Q: What is the target, and where does the antibody sit on it?

A: It is a nonstructural protein from Dulem virus 197, possibly just one domain. The starting Fv is modelled across a surface of strands, helices and loops.

Q: These are the sequences.

Target: MTIFAIYDLKAKKFVSYYVVDNTADFIRSIVSLVNSGKEENNLVKYSDEFELYKIGVIDSIDGSISALHELVGLLSDFRGAVAHV

Starting Fv: VH: QVQLQQSGAELVRPGTSVKMSCKAAGYSLTGYLIGWIKQRPGHGLEWIGDIDIRNGKTNYNEKFKVKATLTADTSSVTAYMQLSSLTSEDSAIYYCTRSLTIGFAYWGQGTLVTVSA VL: DIVMTQSPSSLAMSVGQKVTLSCKSSQSVFSPQEQVNYLAWYQQKPGQSPKMLVYFANFRNSGVPDRFIGSGSGTDFTLTISSVQAEDLADYFCQQRLNGRSTFGAGTKLELK

This is the structural model for those sequences.
Amino acid sequence: MTIFAIYDLKAKKFVSYYVVDNTADFIRSIVSLVNSGKEENNLVKYSDEFELYKIGVIDSIDGSISALHELVGLLSDFRGAVAHV
Amino acid sequence: QVQLQQSGAELVRPGTSVKMSCKAAGYSLTGYLIGWIKQRPGHGLEWIGDIDIRNGKTNYNEKFKVKATLTADTSSVTAYMQLSSLTSEDSAIYYCTRSLTIGFAYWGQGTLVTVSA
Amino acid sequence: DIVMTQSPSSLAMSVGQKVTLSCKSSQSVFSPQEQVNYLAWYQQKPGQSPKMLVYFANFRNSGVPDRFIGSGSGTDFTLTISSVQAEDLADYFCQQRLNGRSTFGAGTKLELK
Repeated sequence: MTIFAIYDLKAKKFVSYYVVDNTADFIRSIVSLVNSGKEENNLVKYSDEFELYKIGVIDSIDGSISALHELVGLLSDFRGAVAHV
Repeated sequence: QVQLQQSGAELVRPGTSVKMSCKAAGYSLTGYLIGWIKQRPGHGLEWIGDIDIRNGKTNYNEKFKVKATLTADTSSVTAYMQLSSLTSEDSAIYYCTRSLTIGFAYWGQGTLVTVSA
Repeated sequence: DIVMTQSPSSLAMSVGQKVTLSCKSSQSVFSPQEQVNYLAWYQQKPGQSPKMLVYFANFRNSGVPDRFIGSGSGTDFTLTISSVQAEDLADYFCQQRLNGRSTFGAGTKLELK
């Protein structure tokens, strides 16, 4: 399983965490959210102020957690993005 | 928003070294991984390696691990690449890029290196 | 190393035609753990830096026109341009980056008739 987190560039801290077993489906949900037009959600309204990180991996056999610090992209990088089936 | 500013063109002689820079601008940085790409006319794109500016950790393409040395200055948010023992095969454009999980989404303008006897 | 083979090496097309570019990898670039193909497509116009068009094989990057369509899985990938425009004159590269190690295809040069 992969651990994702959202970093708030203005607050200079991580603000949301997700544990995910399918990264493609998770990225589709991020693309859907950012392109939803739901401007009441700060992640949508201020998408250029948030970064998505991959911060860890959970081993499915022994449950150990390995730390990562990989920038996936700015939330605004997903504006206009489309997953083609 | 994300800008990568590379150092200017270099005209150098064989057997010498050259060091180029890539300055990242526009962010408070956690986890910045800067990739380096070589492009010669007719040879496409070759990945040289990556460096994490925050901690200096590197990942090299084995083809380039003797030729290229990647370093970083965290306080100035600058990555460096030094090429040693230059030959005519090192004449190329060298790009830096912000290496993201989704790919190389942000590219510098390139540094042209010309090795001429 | 994973070798990326692109075909054709070049082609000439008229505006409005459909273009299909092929990219084949010597090994699967699919991550079973993450359920993604680590395959990207780049466009490079003369005198410019490359621009990323597609990531994870079939995610079209922000700001890329909807005529650019990435598809494929495992070892066989395509970039389709549904109706070629004059500004699509460029070199096109595929790239794998499975396990943090990148290799590029040799590119396809797209010319307009």

How should I read the positions and outcomes?

A: Numbering is sequential along each chain. Antibody residues carry VH or VL, and all others belong to the target. Every structure and every gain, loss or tie is computed, not measured. The baseline is the best design so far.

Q: Does VH p.Gly31Pro with VH p.Thr101Asn hold the target more firmly than the baseline?

A: No, far less firmly, by prediction. VH Gly31 grazes Leu71, while VH Thr101, in CDR-H3, pairs backbones with Leu71 and packs against Val72. The mutant has no reliable pose. Rigid proline or polar asparagine may suit this greasy patch poorly.

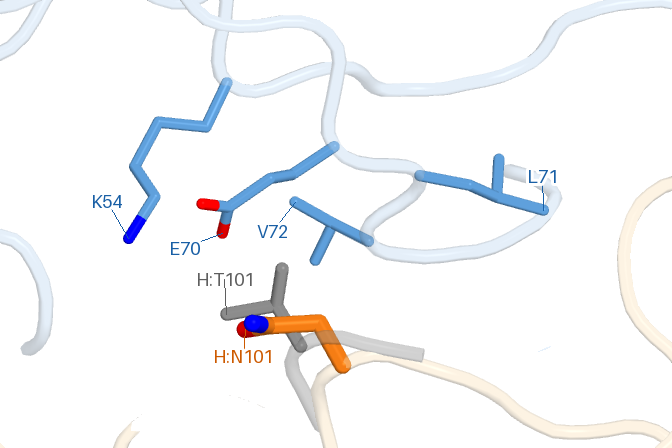
VH p.Thr101Asn near Glu70, Leu71 and Val72, with the old side chain gray, the new one orange and target residues blue. In every panel, a dashed line is a polar contact in that particular model; the discussion ignores those that don't recur across predictions.

Q: Should VH p.Ser28Arg with VL p.Ser62Ala bind worse?

A: No, about the same is expected. VH Arg28 turns a marginal contact into packing against Leu9, Glu51 and Leu74, plus a salt bridge to Glu51. However, VL Ala62 loses serine's hydrogen bond to the Arg79 backbone, and contacts with Tyr53 and Phe78 disappear elsewhere. Gains and losses may cancel.

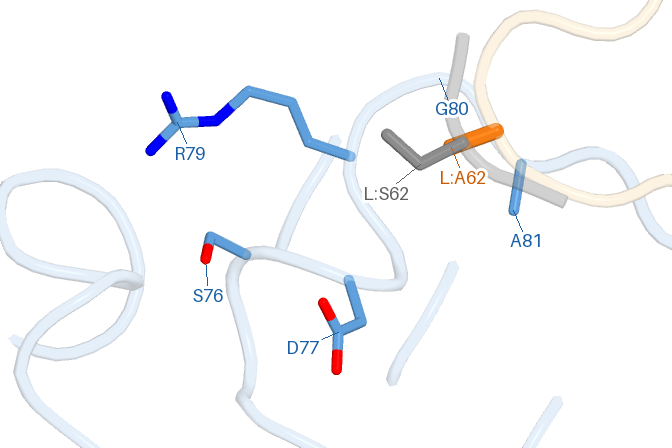
VL p.Ser62Ala near Asp77, Arg79 and Ala81.

Q: Would VH p.Tyr106Lys with VL p.Gln35Ser leave binding unaffected?

A: No, predicted binding drops sharply. VH Tyr106 packs and hydrogen-bonds with Asp77, and VL Gln35 rests against Asn22. The mutant's placement is uncertain. Lysine complements aspartate's charge, but losing the ring, or glutamine's reach, may matter more.

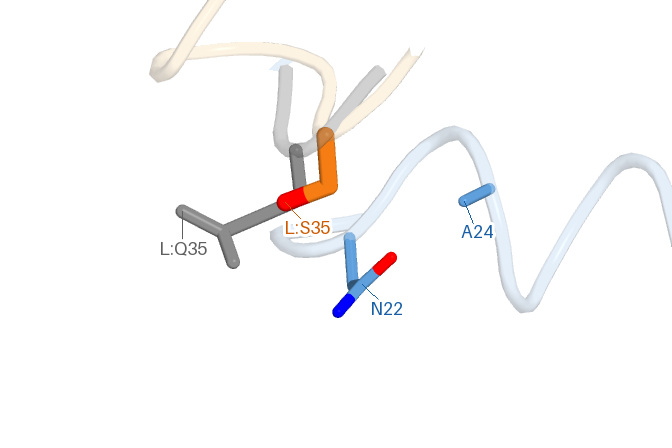
VL p.Gln35Ser near Asn22 and Ala24.

Q: Is VH p.Gly31Arg with VL p.Phe59Asn a better binder?

A: No, it is predicted to be much poorer, with no dependable pose. VL Phe59, in CDR-L2, covers Ile27, Arg28, Val31 and Ala83, a largely nonpolar surface that asparagine probably cannot fill. Arginine might also crowd the space beside Leu71.

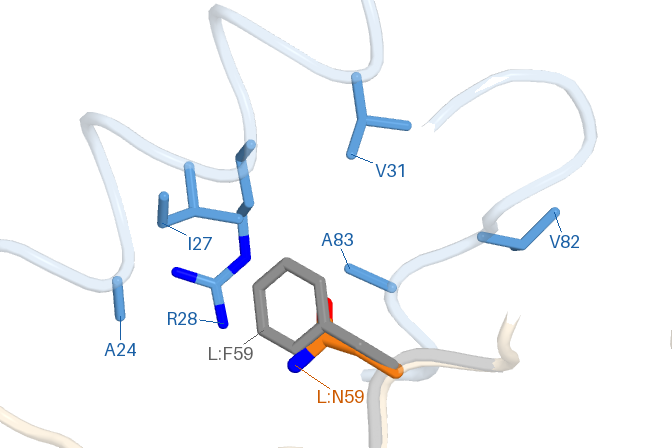
VL p.Phe59Asn, laid onto the earlier design's pose, near Ile27, Arg28, Val31 and Ala83.

Q: Does VL p.Glu34His with VL p.Gln35Trp tighten the hold?

A: No, the computed hold is far weaker and the arrangement unresolved. VL Glu34, in CDR-L1, pairs backbones with Thr23 and forms a salt bridge with Lys54. Histidine removes that negative charge, and tryptophan may fit badly beside Asn22.

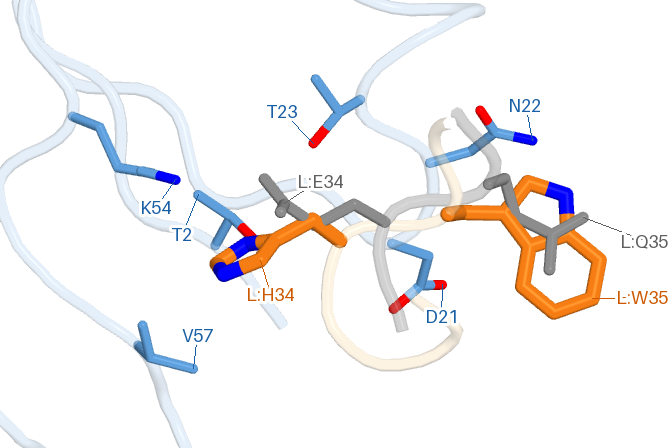
VL p.Glu34His and VL p.Gln35Trp near Asn22, Thr23 and Lys54.

Q: Should VH p.Ile102Val with VL p.Glu34Ser bind worse?

A: Yes, much worse in the prediction, without a trustworthy pose. Valine shortens the side chain lying against Phe78, and serine cannot supply the salt bridge to Lys54. Both replacements of VL Glu34 suggest its charge matters, though neither comes alone.

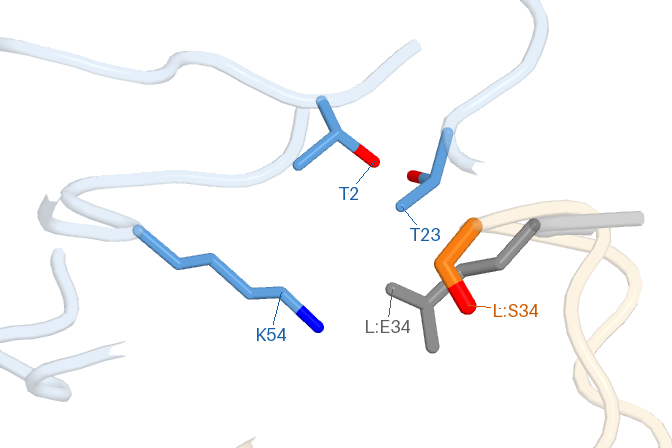
VL p.Glu34Ser near Thr2, Thr23 and Lys54.

Q: Is binding unchanged by VL p.Tyr55Arg with VL p.Phe59Ala?

A: No, it is expected to fall. The framework residue VL Tyr55 packs against Phe78, and VL Phe59 against the helix bearing Ile27. The mutant cannot be placed with confidence, plausibly because both rings leave nonpolar surface uncovered.

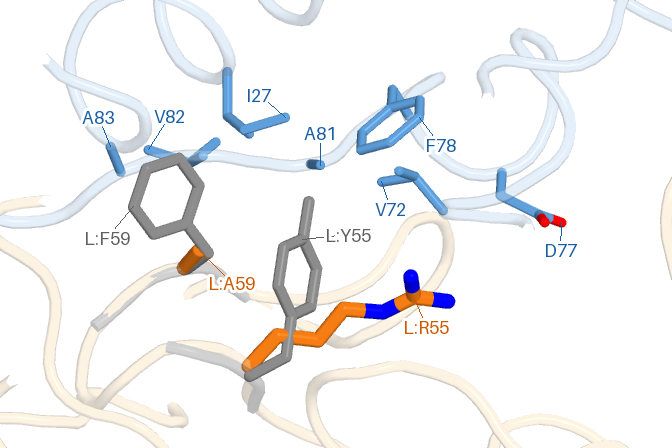
VL p.Phe59Ala and VL p.Tyr55Arg, laid onto the earlier design's pose, near Ile27, Phe78 and Ala83.

Q: Is VH p.Tyr32Glu with VH p.Ile102Arg an improvement?

A: Yes, it is the better predicted binder and becomes the baseline. VH Glu32 gives up tyrosine's packing on Leu71. VH Arg102 trades Phe78 for a salt bridge to Asp77, and both packs against Val72 and hydrogen-bonds to its backbone. Arginine's reach and charge plausibly help, although the pair shares the credit. Elsewhere, VL Phe56 gains Ile27, while VL Arg60 loses its backbone bond to Val82.

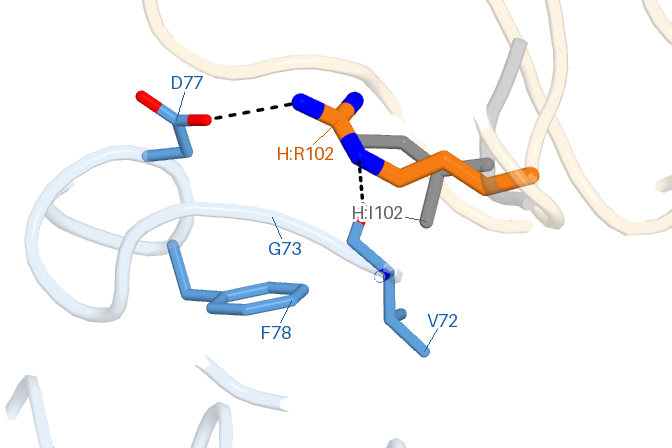
VH p.Ile102Arg near Val72, Asp77 and Phe78.

Q: Does adding VH p.Thr101Ala and VL p.Arg60Leu give a firmer hold?

A: Yes, firmer by prediction, so both carry forward. VH Ala101 sheds the hydrogen bond threonine now makes to Glu70, but keeps the Leu71 backbone pairing and Val72 packing. Given the asparagine mutant, a compact residue may suit this spot. Where arginine only brushes Val82, VL Leu60 packs against it and restores the backbone bond, a sensible match of nonpolar side chains.

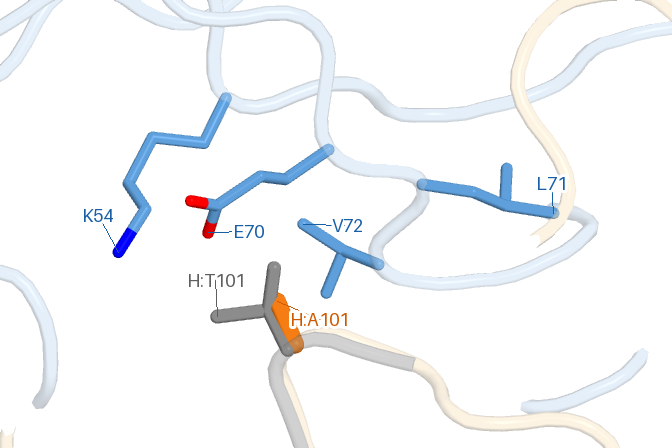
VH p.Thr101Ala near Glu70, Leu71 and Val72.

Q: Should VH p.Arg102Tyr with VL p.Gln33Asn bind worse than this baseline?

A: Yes, far worse is predicted, and no clear pose emerges. Tyrosine cannot reproduce the salt bridge to Asp77. VL Gln33 lies against Val57 and hydrogen-bonds to the Ile58 backbone, which the shorter asparagine may not reach.

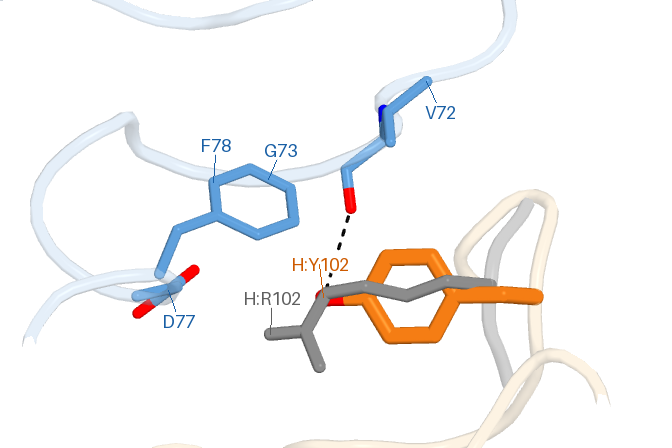
VH p.Arg102Tyr near Val72, Asp77 and Phe78.

Q: Would VL p.Gln35Tyr with VL p.Phe59Val make no difference?

A: No, modelled binding drops. VL Tyr35 retains Asn22 but loses glutamine's backbone bond to Ala24. VL Val59 merely skims Ala24, Ile27 and Arg28, which phenylalanine covers, so greasiness without size seems insufficient. Contacts with Met1, Thr23 and Ile27 appear elsewhere, while those of VH Arg54 with His69 and VL Tyr55 with Phe78 vanish.

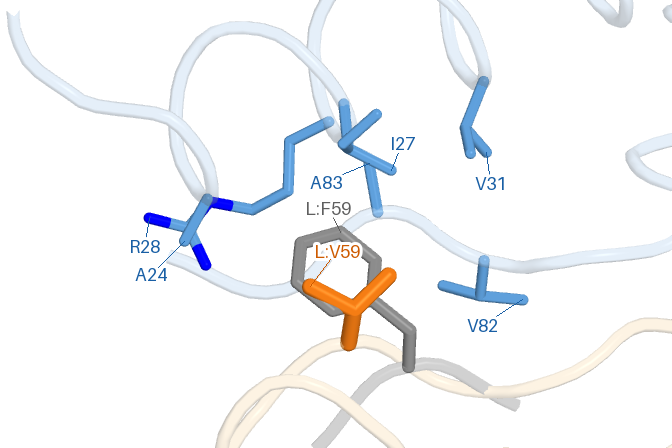
VL p.Phe59Val near Ala24, Ile27, Arg28 and Ala83.

Q: Is VL p.Tyr55Leu with VL p.Phe56Thr the better binder?

A: No, it is computed to be far poorer, with its position in doubt. The original rings lie against Phe78 and Ile27 respectively, and smaller side chains probably cover them less well.

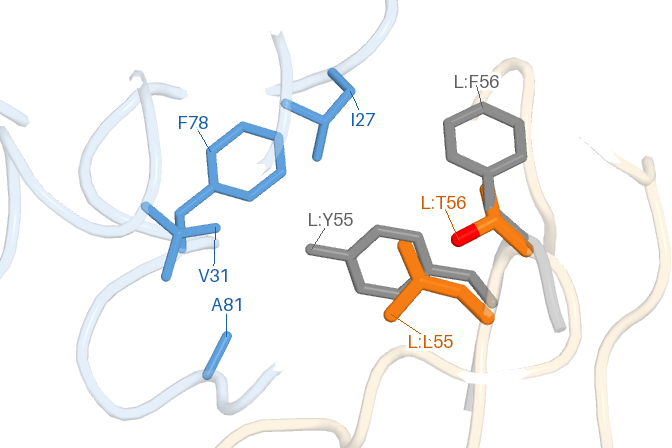
VL p.Tyr55Leu and VL p.Phe56Thr near Ile27, Val31 and Phe78.

Q: Does VH p.Leu33Glu with VL p.Asn58Gln grip more firmly?

A: Yes, the predicted grip improves, making this the baseline. Neither residue at VH position 33 makes steady target contact. VL Gln58 keeps the backbone pairing with His84 but loses asparagine's additional hydrogen bond and packing there. The VH Gly31 backbone gains a bond to Tyr53, and VH Arg102 stops packing against Val72. These contacts do not clearly explain the gain.

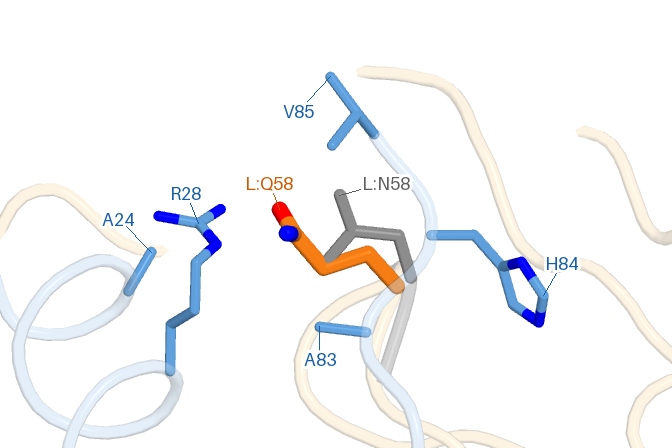
VL p.Asn58Gln near Arg28, Ala83 and His84.

Q: Should VL p.Gln33Tyr with VL p.Tyr55Ile bind worse?

A: Yes, it is expected to bind much worse. VL Tyr33 only grazes Val57, where glutamine packs, and VL Gln58 loses its backbone bond to His84. VL Ile55 still meets Phe78, and packing appears at Tyr53, Val72 and Ala24, so the contacts only partly explain so large a fall.

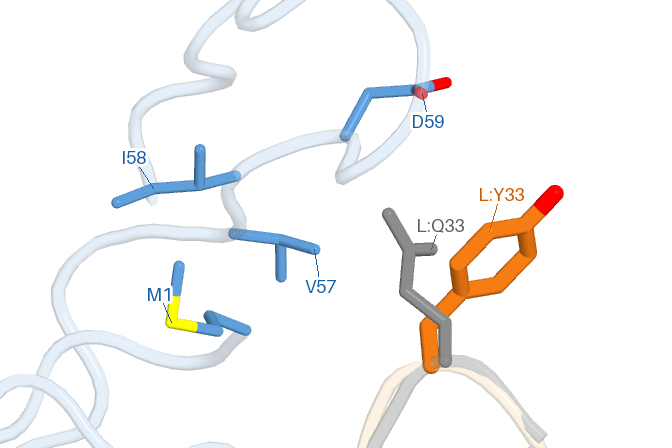
VL p.Gln33Tyr near Met1, Val57 and Asp59.

Q: Is binding unaffected by VH p.Tyr27Glu with VH p.Ser28Thr?

A: Yes, essentially, as predicted, so the baseline stays. VH position 27 has no steady contact before or after, and its neighbour shifts from brushing Glu51 to brushing Leu9. VH Leu29 and VH Thr30 gain contacts around Glu51 without evident benefit.

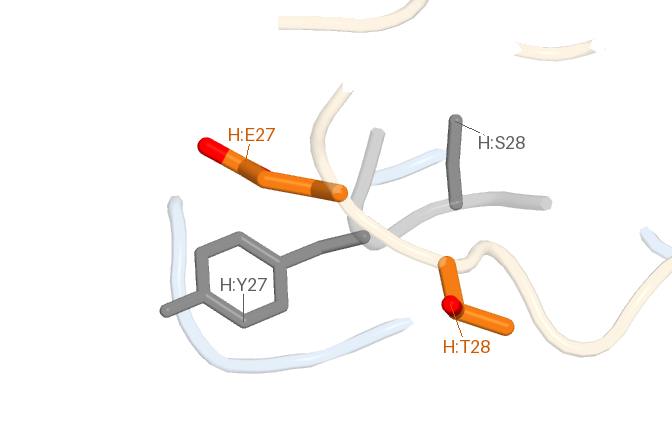
VH p.Ser28Thr and VH p.Tyr27Glu, with the old binder laid onto the new pose and no target residue close enough to draw.

Q: Is VL p.Gln33Met with VL p.Tyr38Asn an improvement?

A: No, it is a poorer predicted binder. VL Met33 keeps Val57 and adds Asp59 packing and a backbone bond to Met1. But VL Asn38 loses tyrosine's hydrogen bond to Lys54, presumably being too short, and backbone bonds from VH Gly31 to Tyr53 and VL Gln58 to His84 disappear.

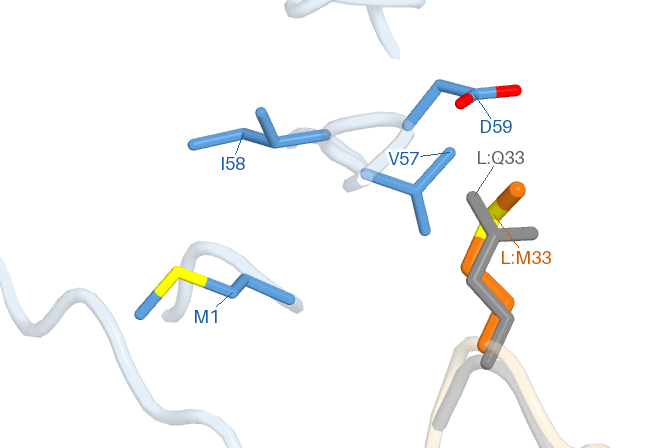
VL p.Gln33Met near Met1, Val57 and Asp59.

Q: Does VH p.Tyr27Glu with VH p.Arg98Phe hold more firmly?

A: No, about as firmly in the model, so neither is kept. VH Glu27 just skims Leu9, and VH Phe98 loses arginine's faint touch on Leu71. Both positions seem peripheral in this baseline. The His84 backbone bond to VL Gln58 also goes, at no clear cost.

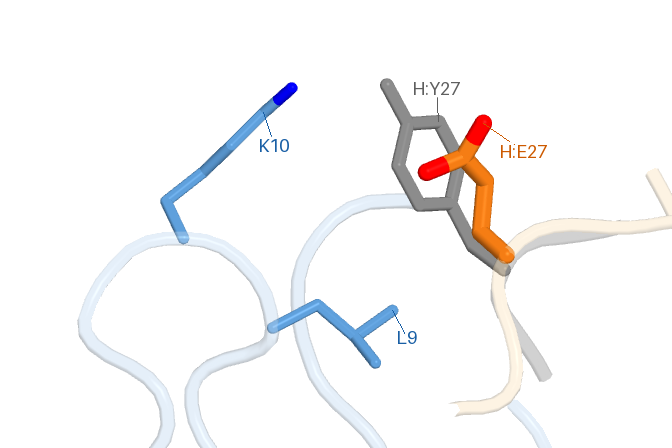
VH p.Tyr27Glu near Leu9 and Lys10.

Q: Which design is best overall?

A: It carries VH p.Tyr32Glu, VH p.Leu33Glu, VH p.Thr101Ala, VH p.Ile102Arg, VL p.Asn58Gln and VL p.Arg60Leu. Its modelled interface is confident, and its predicted binding is far better than the start's.

Final Fv: VH: QVQLQQSGAELVRPGTSVKMSCKAAGYSLTGEEIGWIKQRPGHGLEWIGDIDIRNGKTNYNEKFKVKATLTADTSSVTAYMQLSSLTSEDSAIYYCTRSLARGFAYWGQGTLVTVSA VL: DIVMTQSPSSLAMSVGQKVTLSCKSSQSVFSPQEQVNYLAWYQQKPGQSPKMLVYFAQFLNSGVPDRFIGSGSGTDFTLTISSVQAEDLADYFCQQRLNGRSTFGAGTKLELK

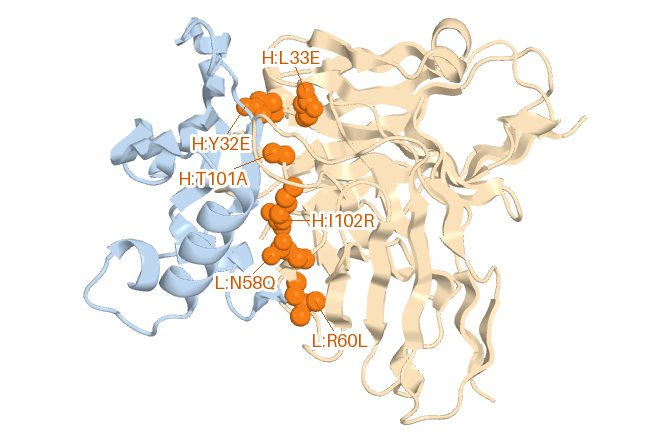
The whole final complex, with the target pale blue, the binder pale orange and side chains that differ from the start as orange spheres.

Q: What does this target want from a binder?

A: The predictions favor a mix of backbone pairing, aromatic packing and matched charges, though paired mutations leave each individual preference an inference.

In VH, they favor compact Ala101 against the target's Leu71 and Val72, with Arg102 and Tyr106 engaging the target's Asp77.

In VL, they favor rings at Tyr55, Phe56 and Phe59 over the target's Phe78 and Ile27 region, and nonpolar Leu60 against the target's Val82. VL Glu34 and VL Tyr38 supply an acid and a hydroxyl for Lys54, while VL Gln33 and VL Gln35 fit beside Val57 and Asn22.

They disfavor replacing those rings, removing the charges facing Asp77 and Lys54, exchanging those two glutamines, or enlarging VH Gly31. VH positions 27, 28 and 98 appear tolerant, but the mutations tried there bring no predicted gain.